Q: The target is a BMC domain-containing protein from Hyphomicrobiales: MVFIEVKSLGGINYLRAADVVAVQYVEPRKSTVVLGTGALIQCVEAAKDIAERVEAAVAATAAGLKG

The starting antibody Fv has heavy (HC) and light (LC) chains, each numbered sequentially: VH: EVQLVESGGGVVQPGRSLRLSCAASGFTFSRFFMHWVRQAPGKGLEWVAVILPNGAKQYYADSVKGRFTISRDNSKSTLYLQMNNLRAEDTAVYYCARFAWYIVPRRSEEDTDRDYWGQGTLVTVSS VL: QSVLTQPPSVSAAPGQKVTISCSGSSSNIGGQAVSWYQQLPGTAPKLLIYDTDKRPSGIPDRFSGSKSGTSATLGITGLQTGDEADYYCGTTESNSLVVVFGGGTKLTVL

This is the structural model for those sequences.
Amino acid sequence: MVFIEVKSLGGINYLRAADVVAVQYVEPRKSTVVLGTGALIQCVEAAKDIAERVEAAVAATAAGLKG
Amino acid sequence: EVQLVESGGGVVQPGRSLRLSCAASGFTFSRFFMHWVRQAPGKGLEWVAVILPNGAKQYYADSVKGRFTISRDNSKSTLYLQMNNLRAEDTAVYYCARFAWYIVPRRSEEDTDRDYWGQGTLVTVSS
Amino acid sequence: QSVLTQPPSVSAAPGQKVTISCSGSSSNIGGQAVSWYQQLPGTAPKLLIYDTDKRPSGIPDRFSGSKSGTSATLGITGLQTGDEADYYCGTTESNSLVVVFGGGTKLTVL
């Protein structure tokens, strides 16, 4: 199980990468993470940066399954 | 090619029920939020509901809460709207839609700068 | 009723510029990205602007979007008669996936 770190309005959050269903753009350095439960995390990072981090974590999980 | 095709519209009496379907093709349906939007004749757009890609959570406009249920069957790439206790003000063309508002992880070859709308299905609630 | 406020109509001559406003609140436009839609008669809406100021492929650069505070603006330059349509803004409410649309603006090209 792979976690990612995101900078939220409430501080640092650690999220399971597999639980992220979408990242919504708000502003160049503001975004909203949508979790599989429907929970929303308001972040102070670019949506693209978080989406790439999730994709990298998912890819690392798939590679780890070989082991 | 992405296609969304609504069906199930018709004329019904107030207080009755109707179920709409939206058949999706040309994209990985289970990765996307799906929406219903309606438009009464001569009126503007009114958002109705959204469902998460995994189907676990739904949100509704206040005007339809408790009466309408959005659902999806990812194995059939189909979106549904169950409409109960219909009223005259529910008369509208109903669209299913996939909006360009979300960055969806692992959607690598599917575009995010487009929305897709079906042709709409007309629901008329009259006595 | 909880809709974003747009002027009911705007008009301008071919070749000129028009702007369409969309007024909301801190719980929607003030904290969320805005989309704009064009609806030609008898058709489904078509996305013109997403993420407040971005154009989908195939949308000419004479269409532009911006926001300031709790208000968003669609700009259209070089007006053509084919631009006669209804235009809608849309966004989400903060802390939810609830979507709201403006009431629509009819553009007439004189």
């Amino acid at each position: 199980m792979v976690f990612i770190e995101v900078k939220s309005l409430g501080g640092i959050n650690y999220l399971r990468a597999a639980d992220v269903v979408a990242v919504q753009y708000v502003e160049p350095r503001k975004s909203t993470v949508v979790l599989g439960t429907g929970a929303l995390i308001q972040c102070v990072e670019a949506a693209k940066d978080i989406a790439e981090r999730v994709e990298a974590a998912v890819a690392a999980t798939a590679a780890g399954l070989k082991g | 090619e992405v296609q969304l095709v609504e069906s199930g519209g018709g004329v019904v009496q107030p207080g009755r029920s109707l179920r709409l379907s939206c058949a999706a093709s040309g994209f990985t349906f289970s990765r996307f939020f799906m929406h219903w939007v309606r438009q009464a004749p001569g009126k503007g757009l009114e958002w109705v509901a959204v469902i998460l890609p995994n189907g676990a959570k739904q949100y509704y406009a206040d005007s339809v809460k408790g009466r309408f249920t959005i659902s999806r069957d990812n194995s059939k790439s189909t979106l549904y709207l169950q409409m109960n206790n219909l009223r005259a003000e529910d008369t509208a063309v109903y669209y299913c839609a996939r909006f360009a508002w979300y960055i969806v992880p692992r959607r690598s070859e599917e575009d995010t700068d487009r929305d897709y709308w079906g042709q709409g299905t007309l629901v008329t609630v009259s006595s | 009723q909880s809709v974003l406020t747009q002027p009911p109509s705007v008009s301008a001559a071919p070749g000129q510029k028009v702007t369409i406003s969309c007024s909301g609140s801190s719980s929607n436009i003030g904290g969320q990205a805005v989309s704009w839609y064009q609806q030609l008669p008898g058709t489904a809406p078509k996305l013109l602007i997403y993420d407040t100021d971005k154009r989908p492929s195939g949308i000419p650069d004479r269409f532009s979007g911006s926001k300031s505070g709790t208000s968003a603006t669609l700009g259209i330059t070089g007006l053509q008669t084919g631009d006669e349509a209804d235009y809608y803004c849309g966004t989400t409410e903060s802390n939810s996936l609830v979507v709201v649309f403006g009431g629509g603006t009819k553009l007439t090209v004189l």

A: All structures and binding effects here come from computation, not measurement.

Q: Judge the mutant with LC A to P at position 33 and K to R at position 54: does predicted binding drop?

A: Yes, it drops. LC P33 rests against target Y25 as alanine does, while R54 loses lysine's faint contact with that ring. Proline may strain the loop, but neither mutation can be singled out.

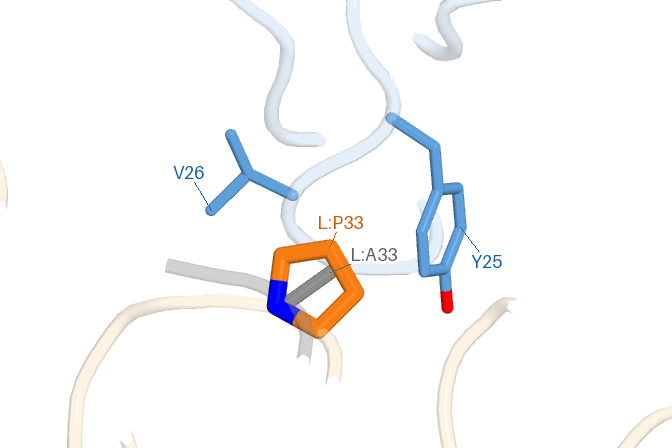
LC A to P at position 33 near target Y25 and V26, with the old side chain gray, the new orange and the target blue. Throughout, dashed lines are the polar contacts of just the one model drawn; the text follows the consensus of the predictions, so the two can differ.

Q: Assume HC Y to F at position 59 and LC S to Y at position 96 are introduced. Is binding predicted to drop?

A: Yes, sharply, with no reliable placement on the target. Phenylalanine lacks the hydroxyl for HC Y59's hydrogen bond to the target G38 backbone. LC S96 only grazes target L40, and a bulky tyrosine might crowd it. Either could be responsible.

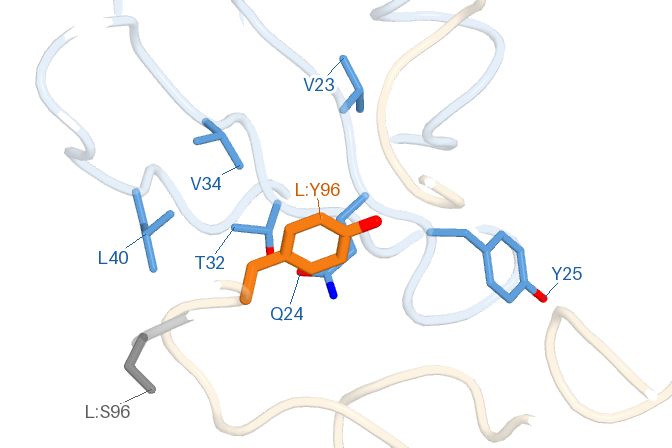
LC S to Y at position 96, overlaid on the earlier pose, near target V34 and L40.

Q: Would LC Q to M at position 32 disrupt binding?

A: No, predicted binding looks undisturbed. Glutamine brushes target Q24 and V26, and methionine settles against V26. That hydrophobic pairing brings no clear gain, so the starting design stays.

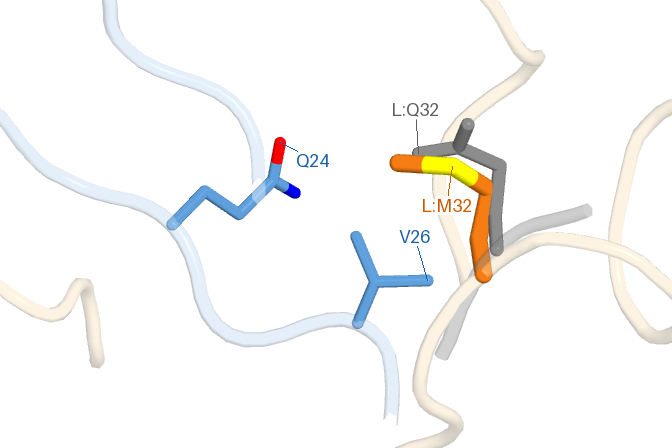
LC Q to M at position 32 beside target Q24 and V26.

Q: Judge HC L to G at position 52 with HC I to H at position 103: does predicted binding drop?

A: Yes, steeply, and no convincing pose emerges. HC L52 covers target G36, while I103 lies against target A47 and forms a backbone hydrogen bond with target V23. Glycine removes a nonpolar side chain and histidine brings polarity to a nonpolar patch, so both are plausible causes.

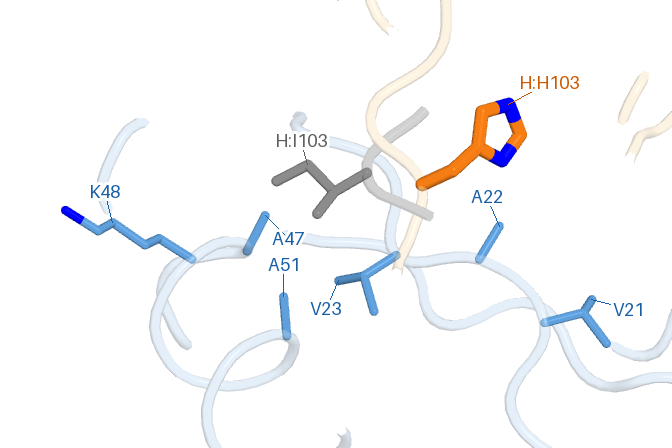
HC I to H at position 103 near target V23, A47 and A51.

Q: Assume HC I to V at position 103 and LC T to L at position 92. Is binding predicted to drop?

A: Yes, it is predicted to drop. The shorter HC V103 keeps the backbone bond but leans on target V23 instead of A47. LC L92 cannot make threonine's hydrogen bond to target Q24, and LC N95 loses its bond to target Q42. These losses probably contribute, though their shares are unknown.

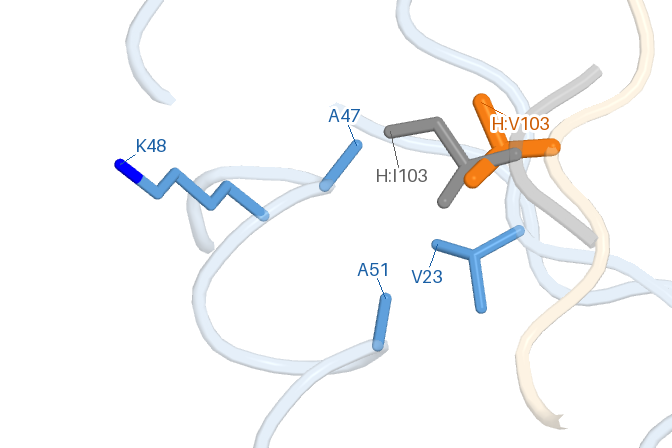
HC I to V at position 103 near target V23 and A47.

Q: Would HC A to F at position 56 and HC P to K at position 105 disrupt binding?

A: Yes, severely in the prediction, which finds no dependable pose. HC A56 skims target G36, where phenylalanine may not fit. HC P105 sits against target V54, and lysine would put a flexible, charged chain on that hydrophobic spot.

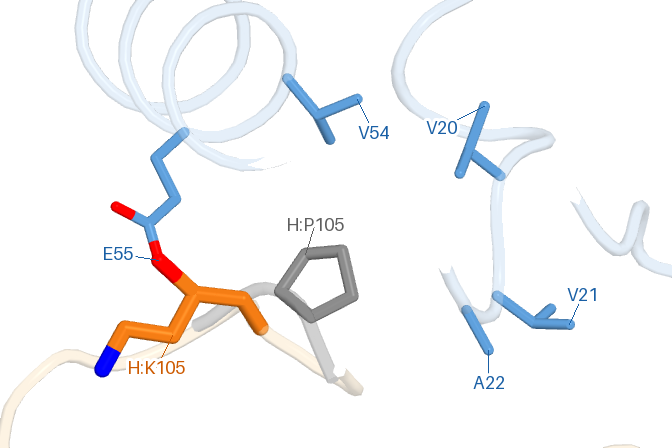
HC P to K at position 105 near target V21, V54 and E55.

Q: Judge LC G to D at position 30 with LC A to M at position 33: does predicted binding drop?

A: Yes, it falls. LC G30 lightly touches target E27, but aspartate makes no lasting contact, perhaps because like charges repel. LC M33 still meets target Y25, while LC T92 loses its hydrogen bond to target Q24. The two mutations' effects cannot be separated.

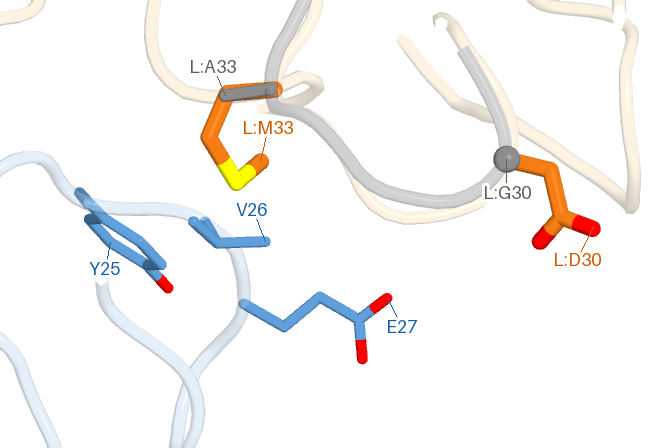
LC G to D at position 30 and A to M at position 33 near target Y25, V26 and E27.

Q: Assume HC Y to T at position 59 and LC K to R at position 54. Is binding predicted to drop?

A: No, it is predicted to rise, and both mutations carry forward in the best design so far. The contacts hardly explain it. HC T59 gives up the bond to target G38, and LC R54 leaves target Y25. LC N95 and L97 lose hold of target Q42 and V34, respectively, although HC L52 now reaches target G38. Neither mutation can take sole credit.

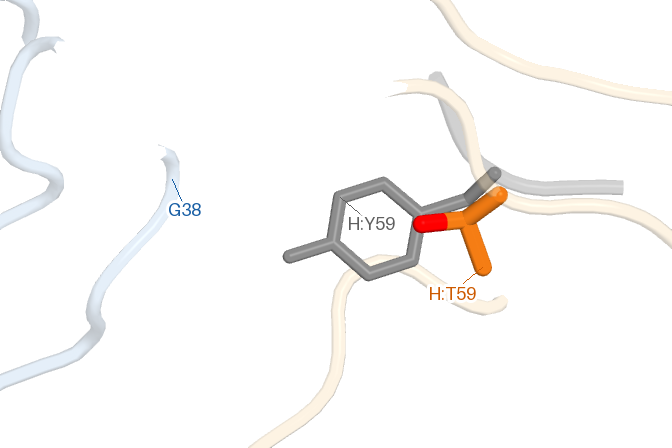
HC Y to T at position 59 near target G38.

Q: Would HC F to Y at position 33 and LC S to K at position 96 disrupt binding?

A: Yes, predicted binding falls heavily, with no trustworthy pose. HC F33 nestles against target V21, A22 and V34, and LC S96 is just within reach of target L40. The mutations bring a hydroxyl and a charge to these nonpolar surfaces, and either might interfere.

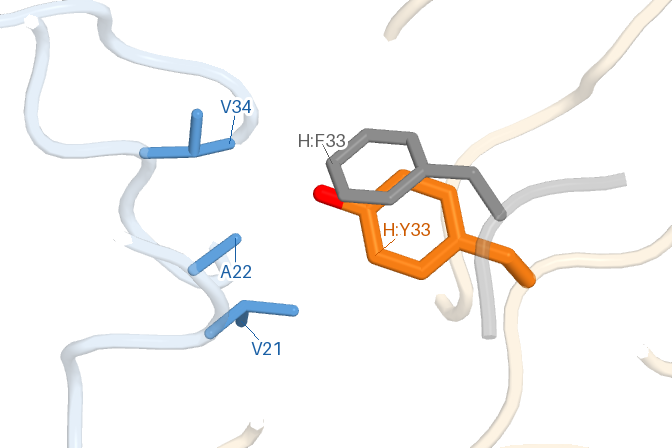
HC F to Y at position 33 near target V21, A22 and V34.

Q: Judge HC Y to K at position 102 with LC Q to Y at position 32: does predicted binding drop?

A: Yes, it drops. In the best design so far, HC Y102 makes the backbone bond to target V23 and lies against target A47. Lysine keeps the bond but loses the packing, a possible cause. LC Y32 only skims target Q24, V26 and T32, and a new backbone bond from HC V104 to target V21 does not compensate.

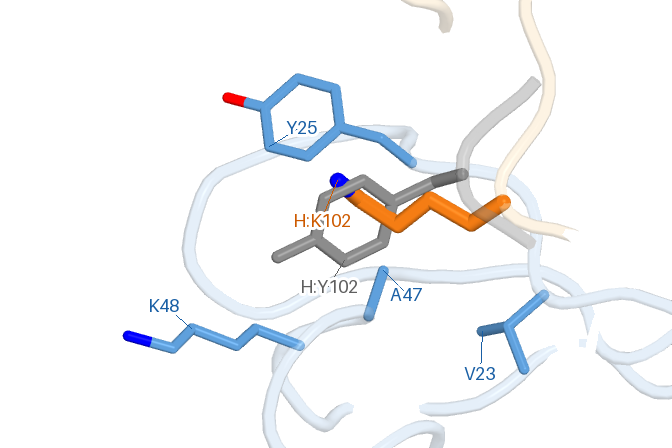
HC Y to K at position 102 near target V23, A47 and K48.

Q: Assume HC F to Y at position 33 alone. Is binding predicted to drop?

A: Yes, sharply, again without a reliable pose, so this mutation suffices by itself. It adds only a hydroxyl, suggesting that the patch of target V21, A22 and V34 lacks either room or a polar partner for it.

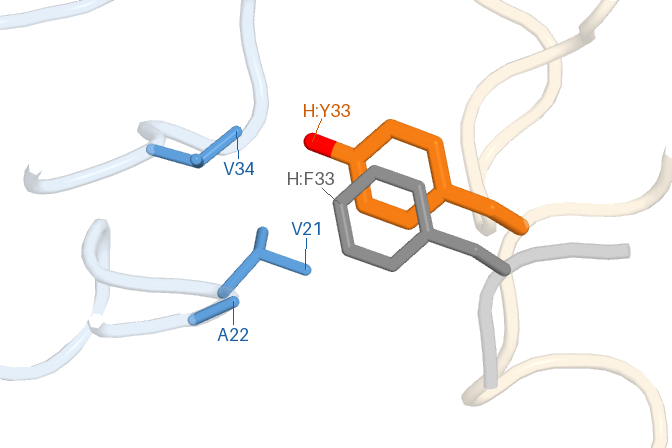
HC F to Y at position 33 beside target V21, A22 and V34.

Q: Would HC R to G at position 107 disrupt binding?

A: No, predicted binding is about the same, and the mutation is not kept. Both residues merely brush target E55, so arginine's charge apparently adds little despite the nearby acid.

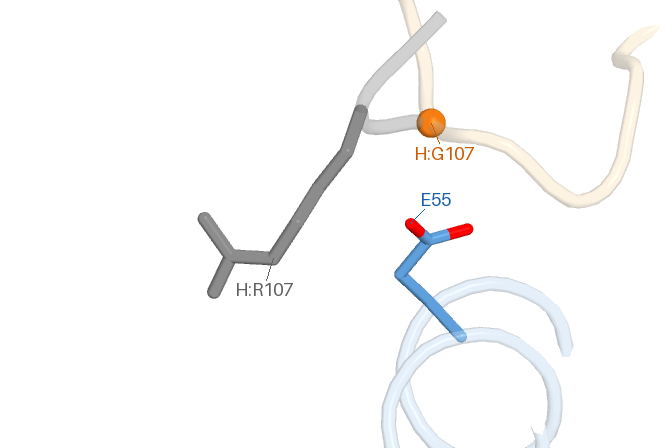
HC R to G at position 107 near target E55.

Q: Judge HC F to L at position 33: does predicted binding drop?

A: No, it climbs, making this the best design so far. Leucine only grazes target A22, giving up phenylalanine's wider contact. HC P53 now meets target V21 and HC Y102 meets target A22, though HC L52 leaves target G38. A smaller nonpolar side chain may let neighboring loops settle closer, which also fits tyrosine's poor showing.

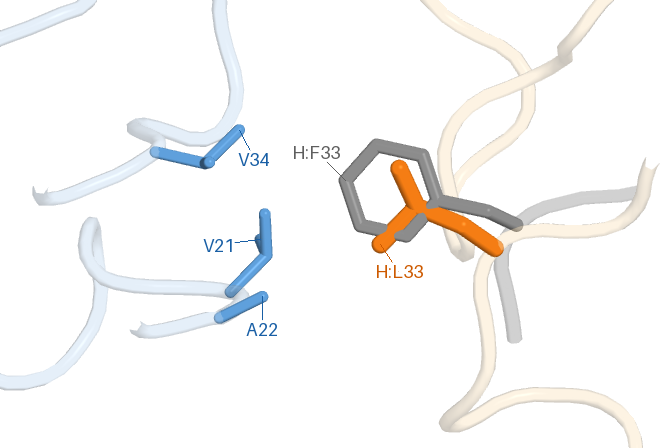
HC F to L at position 33 near target V21, A22 and V34.

Q: Assume LC S to T at position 96. Is binding predicted to drop?

A: No, it is predicted to stay level, so serine remains. Threonine touches target L40 just as lightly. HC R106 loses its backbone hydrogen bond to target E55 without evident cost.

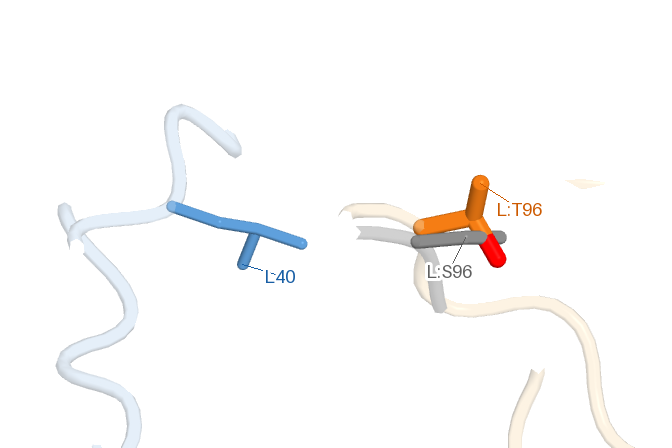
LC S to T at position 96 near target L40.

Q: Would LC Q to M at position 32 together with LC S to T at position 96 disrupt binding?

A: No, predicted binding holds, and neither is adopted. LC M32 again trades glutamine's light contacts for packing against target V26, while T96 stays at the fringe of target L40. Pairing these neutral mutations adds nothing clear.

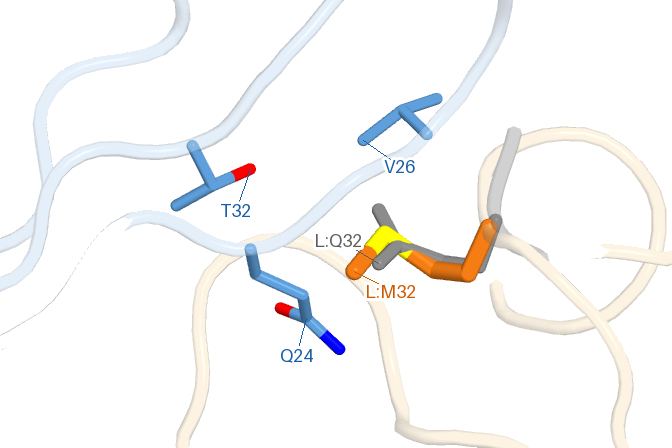
LC Q to M at position 32 near target Q24, V26 and T32.

Q: Judge HC T to Y at position 59 with HC W to F at position 101: does predicted binding drop?

A: Yes, it drops. Unlike threonine, HC Y59 brushes target G38, but it does not recover its hydrogen bond, and HC K57 loses its packing there. HC F101 keeps tryptophan's faint contacts with target Q24 and Y25 but not V23. Either mutation could account for the decline.

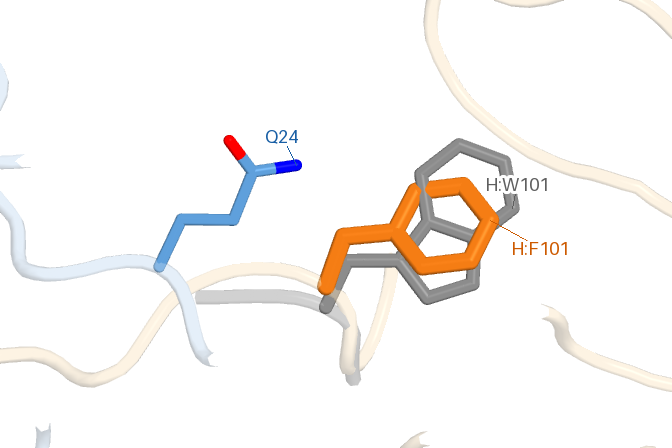
HC W to F at position 101 near target Q24.

Q: Which design is best overall?

A: The one combining HC F to L at position 33, HC Y to T at position 59 and LC K to R at position 54. Its predicted binding is far better than the starting design's, with moderate confidence in the interface: VH: EVQLVESGGGVVQPGRSLRLSCAASGFTFSRFLMHWVRQAPGKGLEWVAVILPNGAKQTYADSVKGRFTISRDNSKSTLYLQMNNLRAEDTAVYYCARFAWYIVPRRSEEDTDRDYWGQGTLVTVSS VL: QSVLTQPPSVSAAPGQKVTISCSGSSSNIGGQAVSWYQQLPGTAPKLLIYDTDRRPSGIPDRFSGSKSGTSATLGITGLQTGDEADYYCGTTESNSLVVVFGGGTKLTVL

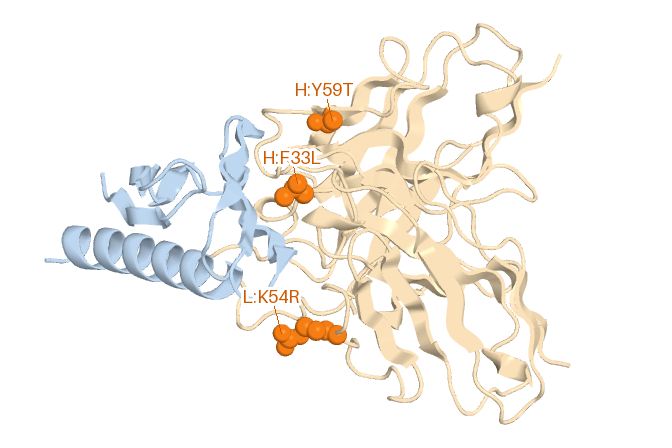
The final complex, with the target pale blue, the binder pale orange and side chains that differ from the start as orange spheres.

Q: What does this target want from a binder?

A: The predictions favor nonpolar side chains across its strands and helix, supported by backbone hydrogen bonds. Aromatic HC Y102 covers target A22, Q24 and V34. HC I103 bonds to the target V23 backbone and reaches A47 and A51, P105 covers target V21 and V54, and R106 meets target E55 and V58.

Alongside, HC L52, P53 and K57 lie against target G36, V21 and G38, respectively, and HC N54 bonds to the G36 backbone. LC A33 and D51 meet target Y25, LC T92 offers a hydroxyl to target Q24, and LC L97 covers target V34.

The clearest preference is at HC position 33, where the predictions favor leucine over phenylalanine and strongly disfavor tyrosine. HC T59 with LC R54 is favored as a pair. With less certainty, since these mutations come in pairs, the predictions argue against lysine at HC 102 or 105, replacing HC I103 or LC T92, and large side chains at LC 96.